# Shaping a minibinder against sorting nexin-3

The starting design is a helical minibinder of 91 residues that rests mainly its third and fourth helices against a fungal sorting nexin-3. All structures and binding outcomes described here come from computation rather than experiment.

Target sequence: MNPPTRKEMPRPSRAFDTTTRLRPNDQSLDDQYGEPENYLEISVGMPVICQDKNGQYAEYEIECFTNIPLFKLEHSLVKRRYSDFVWLRKQLTKESERVTLPPLPPKVFFYQSLAKDVLKLRQEKLQIFLQIIAGHPLLQTGSKVLIPFIQDPNFNQDAYEM

Starting binder sequence: SVSVEAFEELLRLFKIDPEKFNKLLEEILKRVVEEELGEEVDEEMKEKIVEEAFRQIRNNYKNTLKDFQDDPEELKKPFKEFVKHVLRQLQ

Backbone model:
Amino acid sequence: MNPPTRKEMPRPSRAFDTTTRLRPNDQSLDDQYGEPENYLEISVGMPVICQDKNGQYAEYEIECFTNIPLFKLEHSLVKRRYSDFVWLRKQLTKESERVTLPPLPPKVFFYQSLAKDVLKLRQEKLQIFLQIIAGHPLLQTGSKVLIPFIQDPNFNQDAYEM
Amino acid sequence: SVSVEAFEELLRLFKIDPEKFNKLLEEILKRVVEEELGEEVDEEMKEKIVEEAFRQIRNNYKNTLKDFQDDPEELKKPFKEFVKHVLRQLQ
């Protein structure tokens, strides 16, 4: 694994330093206070064009590096397509009416969906969308679908239908 | 115009029954072509547009209809734009 260094990564928020006092008898705390910063690094790569019986579609790779304990994996790679993000946004809306979610890149019709400019716009906007929602504390703790969507290669939308 | 229920049924049939999907798709395309282009083109051209639009969807693009699976009402505008796109290709 070759993650970005934490000192080069912009922190999503400094309002709450998650480093807390630990029980003194369990650790050498005087050397570690303030050094372990929580990090969450989400990227969405340029898609790979896939083929099934219904034609072609784009799959985007979500890569996640994190030390946040709520995420099951420190490093994960999963593949998702645009319609999976549409489903995700809908589920997050159902789970909480109190969180304002960012927009997704627009739906386009099939003859445009594999165009180079559409794929690039989607990669960029899906990355921004996911970075915002994955970094949102209320969604991290309150959503049943967000973390599995980001990390679970065997994610099954039907198991989470609300 | 084409109802939301027709688009809902199209998306349902997509996974289940390709023969019924094809029949409904052709019916939807005929209505969209008539409504959007009926005063612009003659009957021969309407038939050419329907045939070509059907062929393009059937051959390469059925998978992207999945993007609208939970929002069938959003297919109305793309279908209108698509038949106009096909007309431009044929001219």

The binder's Ile57, Tyr61, Thr64, Pro78, Phe82 and His85 gather around an aromatic loop of the target, made of Phe109, Phe110 and Tyr111. Binder Lys62 and Asn63 form backbone hydrogen bonds with target Asn54 in another loop, while acidic binder side chains pair with target Lys107 and Arg122. Every mutation below is in the binder.

## Trial 1: Ile16Glu and Asn22Asp

Ile16 in helix 1 and Asn22 in helix 2 make no lasting contact with the target. The variant is predicted to bind more tightly than the starting design, and both mutations are carried forward. Neither new acid engages the target, so contacts do not explain the gain, although added negative charge may suit a site rich in lysine and arginine.

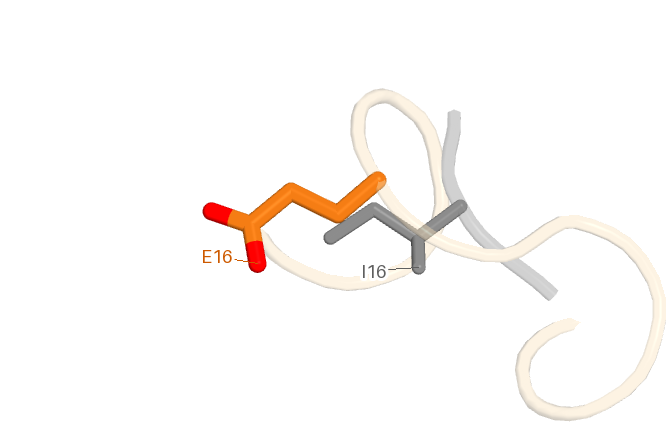
Ile16Glu, with the old side chain in gray and the new in orange; target residues, blue in other close-ups, are too distant to appear. The close-ups each come from a single predicted structure, whose polar contacts are dashed; the discussion ignores those that don't recur across predictions.

## Trial 2: Asn63Arg, Phe68Tyr and Glu74Arg

In helix 3, Asn63 hydrogen-bonds to target Asp52, Asn54, Gly55 and Arg81, and Phe68 leans on target Lys107, which also pairs with Glu74 of binder helix 4. The computed verdict is detrimental, and the mutations are dropped.

Arg63 forms a salt bridge with target Asp52 but brings positive charge close to target Arg81, and Arg74 loses its partner. These costs may outweigh the new hydrogen bonds from Tyr68 to the backbone of target Val108 and Phe110.

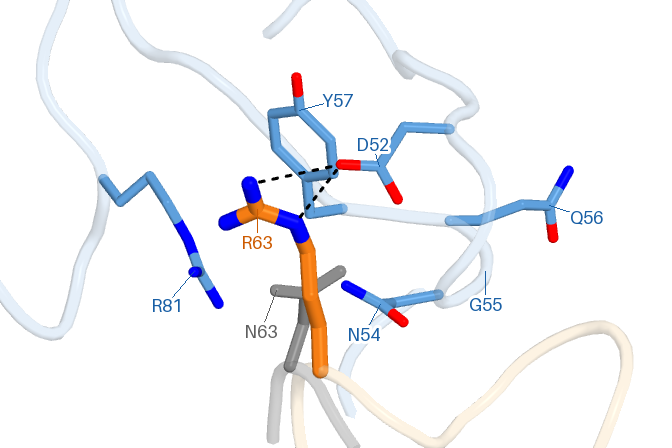
Asn63Arg among target Asp52, Asn54, Tyr57 and Arg81.

## Trial 3: Asp70Val and Glu81Ile

Asp70, in the loop after helix 3, forms a salt bridge with target Lys90, and Glu81 in helix 4 lies against target Phe109. The predicted effect on binding is a reduction, so the best design so far stands. Ile81 keeps its contact, whereas Val70 only grazes target Val86. The lost charge pair is a plausible cause.

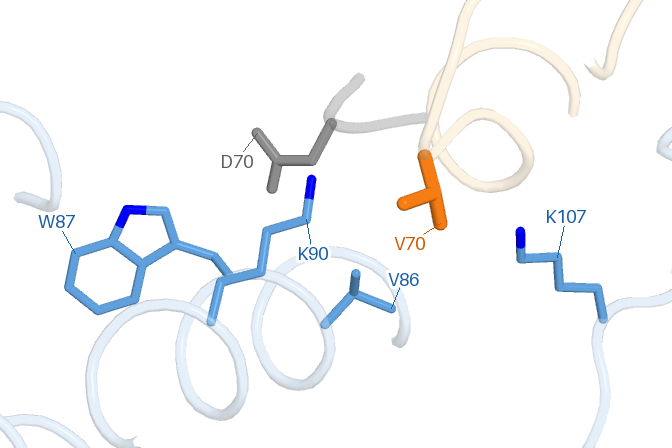
Asp70Val beside target Val86, Trp87, Lys90 and Lys107.

## Trial 4: Glu81Tyr

Glu81, the neighbor of target Phe109, now changes alone. The modelled outcome is no real change in binding, and glutamate stays. Tyr81 meets the same ring, suggesting that this contact needs no charge and that position 70 mattered more in trial 3.

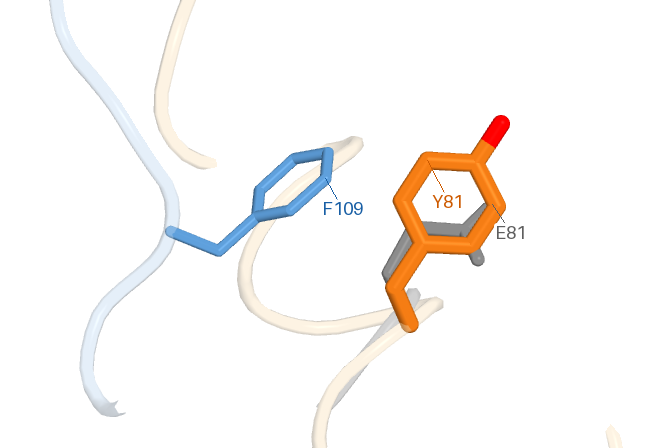
Glu81Tyr next to target Phe109.

## Trial 5: Asn60Gln and Lys62Asn

In helix 3, Asn60 brushes target Asn54, Gly55 and Gln56, while Lys62 shares a backbone hydrogen bond with target Asn54. The variant is expected to bind about as tightly as the best design so far and is not kept. Asn62 preserves the backbone bond, which needs no particular side chain. Gln60 adds one to target Gln56, perhaps offset by a hydrogen bond lost between binder Asn63 and target Arg81.

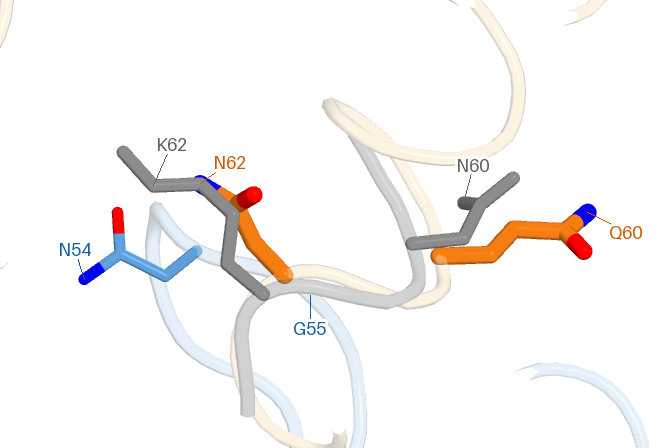
Asn60Gln and Lys62Asn near target Asn54 and Gly55.

## Trial 6: Asp67Ile and Phe79Asp

Asp67 in helix 3 rests on target Tyr82 and forms a salt bridge with target Arg122; Phe79 in helix 4 touches target Phe110. The computed verdict is strongly detrimental, and the pair is discarded. The variant cannot be placed reliably on the target, so its contacts are unknown. Removing a salt bridge and putting a charge beside an aromatic ring could each be costly.

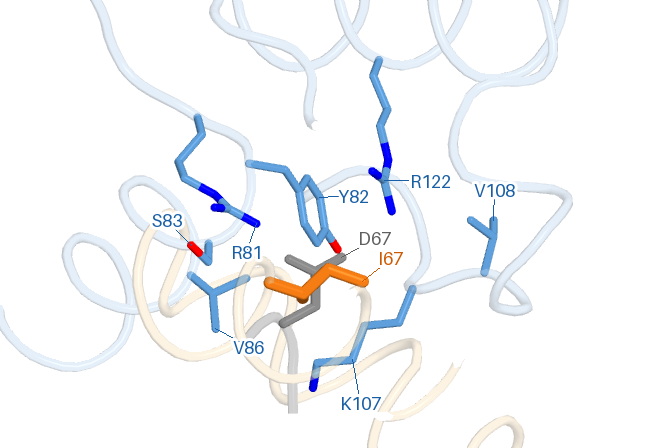
Asp67Ile, overlaid on the earlier design's pose, with target Arg81, Tyr82, Lys107 and Arg122.

## Trial 7: Asp67Phe and Asp70Leu

Asp67 and Asp70 pair with target Arg122 and Lys90, respectively. The predicted effect of replacing both is a large reduction in binding, and the aspartates remain. No dependable arrangement of the complex emerges. Hydrophobic side chains would leave both positive groups without their partners, which may explain the loss.

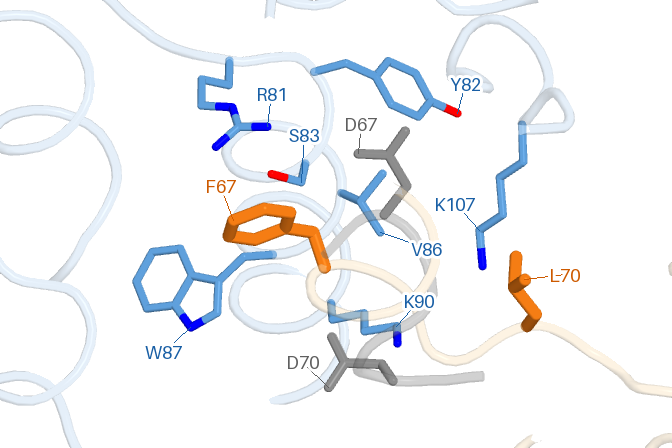
Asp67Phe and Asp70Leu with target Tyr82, Val86, Lys90 and Lys107.

## Trial 8: Tyr61Gly, Phe68Tyr and Pro78Gln

Tyr61 in helix 3 contacts target Phe110 and Tyr111, Phe68 touches target Lys107, and Pro78 in helix 4 meets target Phe109. The modelled outcome is a large gain in binding, and all three mutations are carried forward.

Gly61 makes only glancing contact, while binder Gln56 and Asn60 now reach target Phe110. Tyr68 adds a contact with target Phe109, and Gln78 keeps one, although the backbone bonds to target Asn54 are lost. Removing the bulky ring at position 61 may let the aromatic loop settle differently, but no single mutation can be credited.

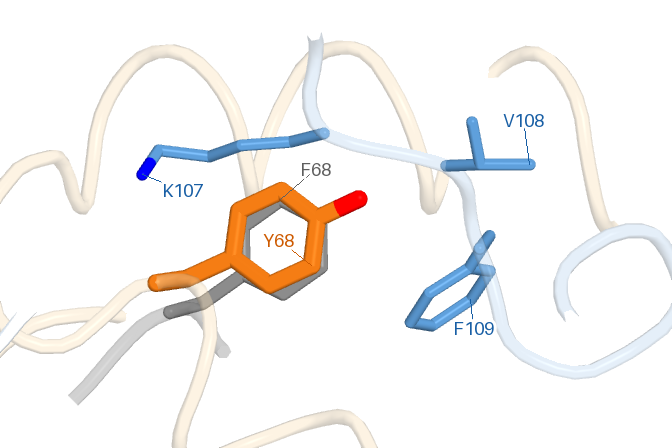
Phe68Tyr beside target Lys107, Val108 and Phe109.

## Trial 9: Asn60Tyr

Asn60 now lies against target Phe110. The Asn60Tyr variant is predicted to bind about as tightly as the best design so far, so asparagine stays. Tyr60 touches the same residue, and its larger ring apparently adds little.

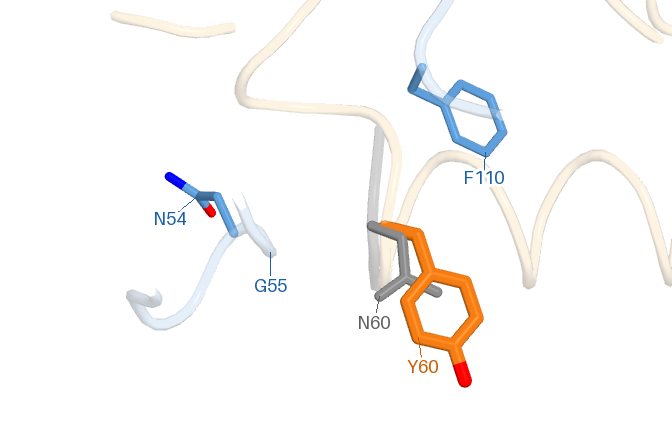
Asn60Tyr with target Asn54, Gly55 and Phe110.

## Trial 10: Phe82Ile

Phe82 in helix 4 contacts target Phe109, Phe110 and Tyr111. The computed verdict on Phe82Ile is beneficial, and it joins the best design so far.

Ile82 gives up target Phe109 but keeps the other rings. Binder Gln56 moves from target Phe110 to hydrogen-bond with target Tyr111, and binder Phe14 regains a contact with target Asn54. A smaller side chain that is still hydrophobic probably lets the surrounding residues fit better.

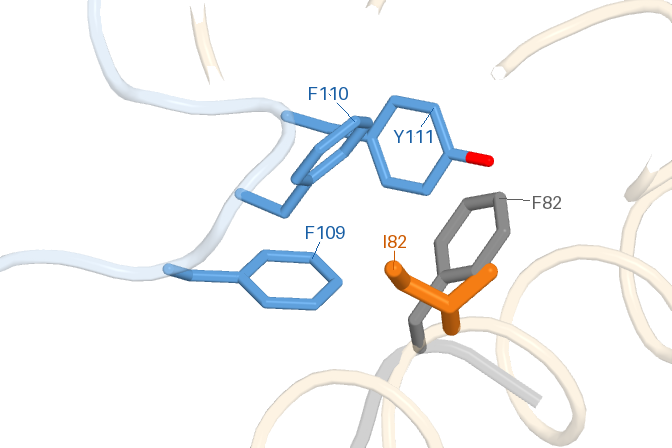
Phe82Ile against target Phe109, Phe110 and Tyr111.

## Trial 11: Leu65Phe and Asp67Gly

Leu65 in helix 3 touches target Phe110. Asp67 holds target Tyr82 and Arg122, and its backbone now hydrogen-bonds to target Lys107. The predicted effect is a large reduction in binding, and neither mutation is kept. The binder's position becomes too uncertain to assign contacts. Glycine removes the charge and may loosen the helix, while phenylalanine may crowd the aromatic loop.

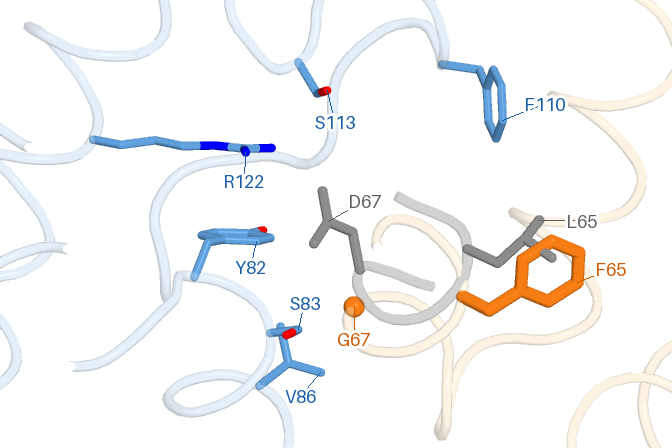
Leu65Phe and Asp67Gly, overlaid on the earlier design's pose, with target Tyr82, Phe110 and Arg122.

## Trial 12: Gln56Met, Asp70Ala and Asp71Gly

Binder Gln56 in helix 3 hydrogen-bonds to target Tyr111. Asp70 now touches target Val86 and pairs with target Lys107, which its loop neighbor Asp71 skims. The modelled outcome is a large loss of binding, and the set is rejected. With no trustworthy model of the complex, the cause is uncertain, but losing a hydrogen-bonding amide and both loop charges is a reasonable explanation.

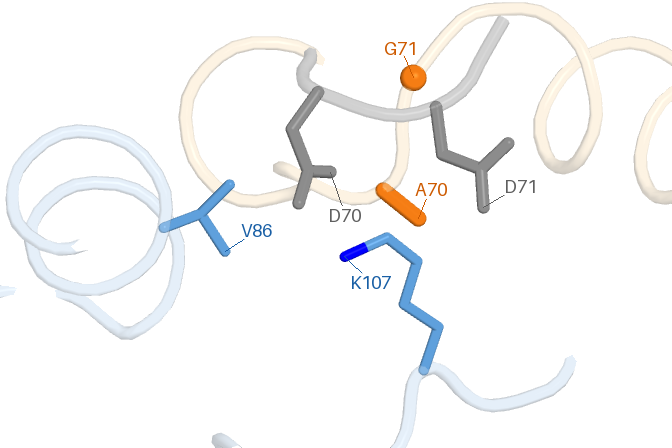
Asp70Ala and Asp71Gly, overlaid on the earlier design's pose, with target Val86 and Lys107.

## Trial 13: Gln56Val and Asp67Leu

Binder Gln56 and Asp67 make polar links to target Tyr111 and Arg122, respectively. The variant is expected to bind far less tightly than the best design so far and is set aside. Its placement is again unresolved. Neither new side chain can form those links, so either mutation could be responsible.

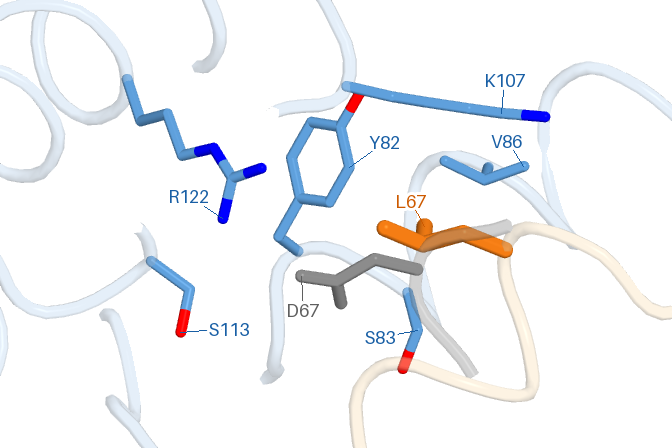
Asp67Leu with target Tyr82, Lys107 and Arg122.

## Trial 14: Asn59Ser, Asn60His and Asp70Glu

Asn59 and Asn60 in helix 3 lightly touch the loop around target Asn54, while Asp70 pairs with target Lys107. The computed verdict is detrimental, and nothing is carried forward. Ser59 and His60 remain peripheral. Glu70 lies against target Val86 and Lys90 without a salt bridge, suggesting that side-chain length matters here as well as charge.

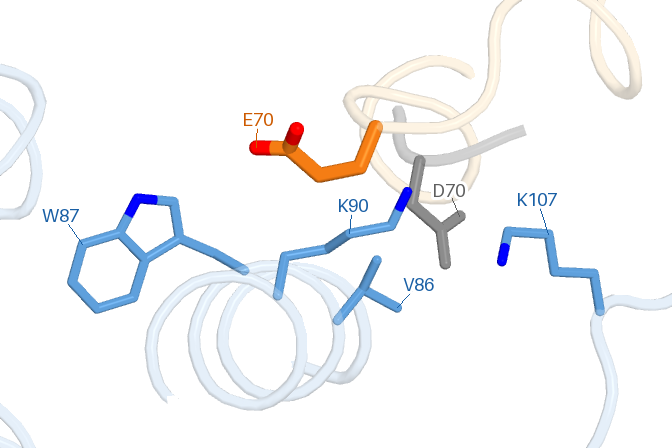
Asp70Glu among target Val86, Trp87, Lys90 and Lys107.

## Trial 15: Asn60Phe and Asp67Asn

Asn60 sits at the fringe of the interface near target Asn54, and Asp67 pairs with target Arg122. The predicted effect is a large reduction in binding, so both are left as they were.

Phe60 finds no lasting partner. Asn67 keeps the contacts with target Tyr82 and Lys107 but lacks the salt bridge, and binder Lys15 loses its own with target Asp158. Since position 60 earlier tolerated tyrosine, the missing charge at 67 is the likelier cause.

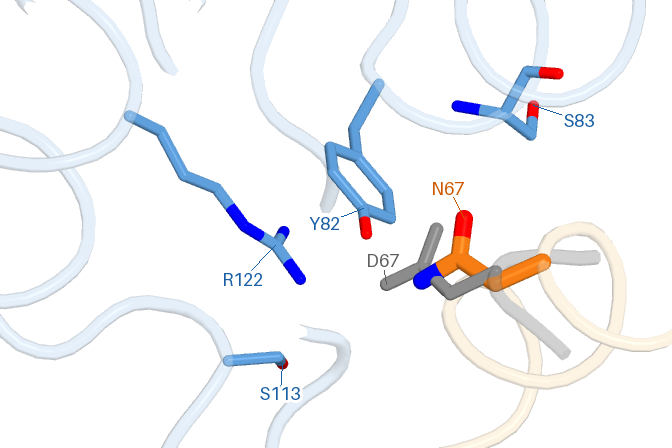
Asp67Asn beside target Tyr82, Ser83, Ser113 and Arg122.

## Trial 16: Gln78Tyr

Gln78 rests against target Phe109 and hydrogen-bonds to the backbone of target Phe110. The modelled outcome of Gln78Tyr is a large loss of binding, and glutamine stays. Tyr78 makes both contacts too, but binder Ile57 leaves target Phe110, and binder Lys62 and Asn63 lose their restored backbone pairing with target Asn54. The bulkier ring seems to disturb the fit elsewhere.

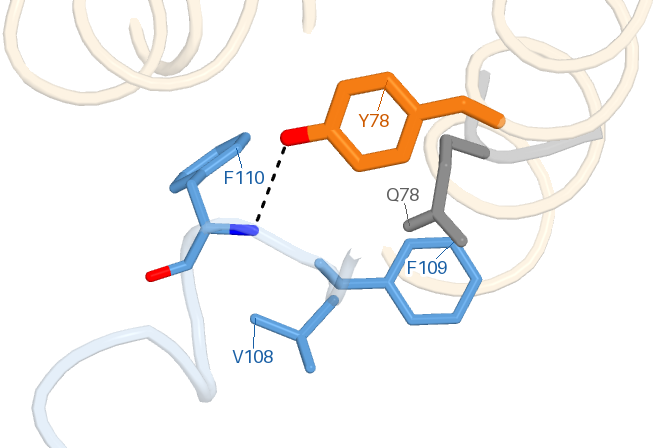
Gln78Tyr with target Val108, Phe109 and Phe110.

## Trial 17: Leu65Arg

Leu65 makes a hydrophobic contact with target Phe110. The Leu65Arg variant is predicted to bind far less tightly than the best design so far and is dropped. Arg65 has no stable target contact, and the binder shifts, bringing its Leu11, Phe14 and Phe21 against target Phe110 and breaking its hydrogen bond to target Tyr111. A long, charged side chain probably cannot occupy the leucine's nonpolar niche.

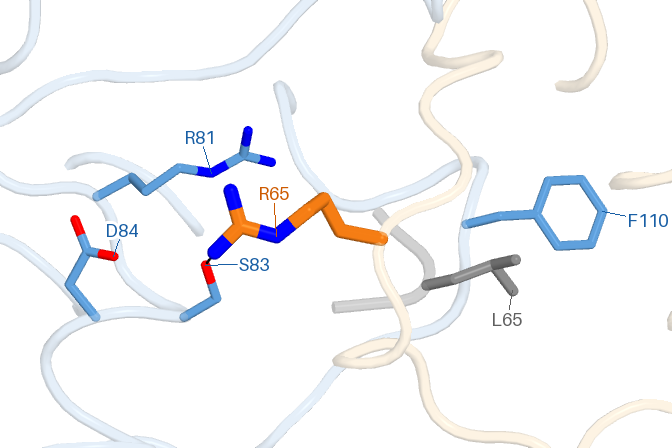
Leu65Arg with target Arg81, Ser83, Asp84 and Phe110.

## The best design and what the target wants

The best design overall comes from trial 10 and carries Ile16Glu, Asn22Asp, Tyr61Gly, Phe68Tyr, Pro78Gln and Phe82Ile. Its predicted binding ranks far above that of the starting design, and its interface is modelled with confidence.

Final binder sequence: SVSVEAFEELLRLFKEDPEKFDKLLEEILKRVVEEELGEEVDEEMKEKIVEEAFRQIRNNGKNTLKDYQDDPEELKKQFKEIVKHVLRQLQ

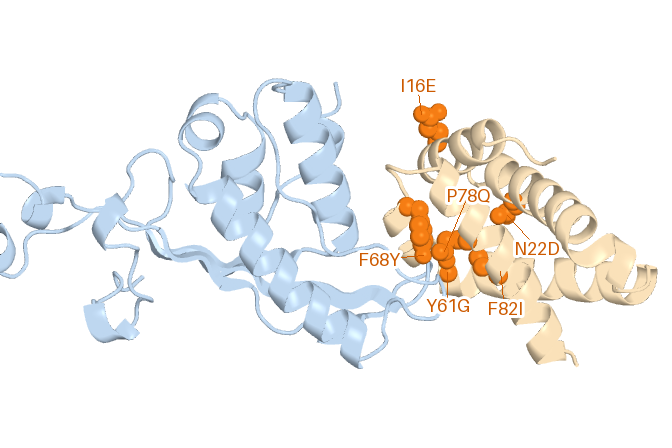
The final complex, with the target in pale blue, the binder in pale orange and side chains that differ from the start as orange spheres.

Around the target's Phe109, Phe110 and Tyr111, the predictions favor moderately sized hydrophobic side chains, as in binder Ile57, Leu65 and Ile82. Hydrogen bonds border this patch: binder Tyr68 and Gln78 reach the loop's backbone, and binder Gln56 reaches target Tyr111. Glycine at binder position 61 is favored in combination with Tyr68 and Gln78.

On the polar side, the predictions favor keeping binder Asn63 between target Asp52 and Arg81, binder Asp67 opposite target Arg122, and binder Asp70 near target Lys107. Every variant that replaces one of these fares worse, although each also carries other mutations. Acids at binder positions 16 and 22 are favored as a pair, while positions 60, 62 and 81 accept some substitutions without benefit.

The changes to avoid, by these predictions, are neutralizing the interface aspartates, placing arginine at position 65 and enlarging Gln78 to tyrosine.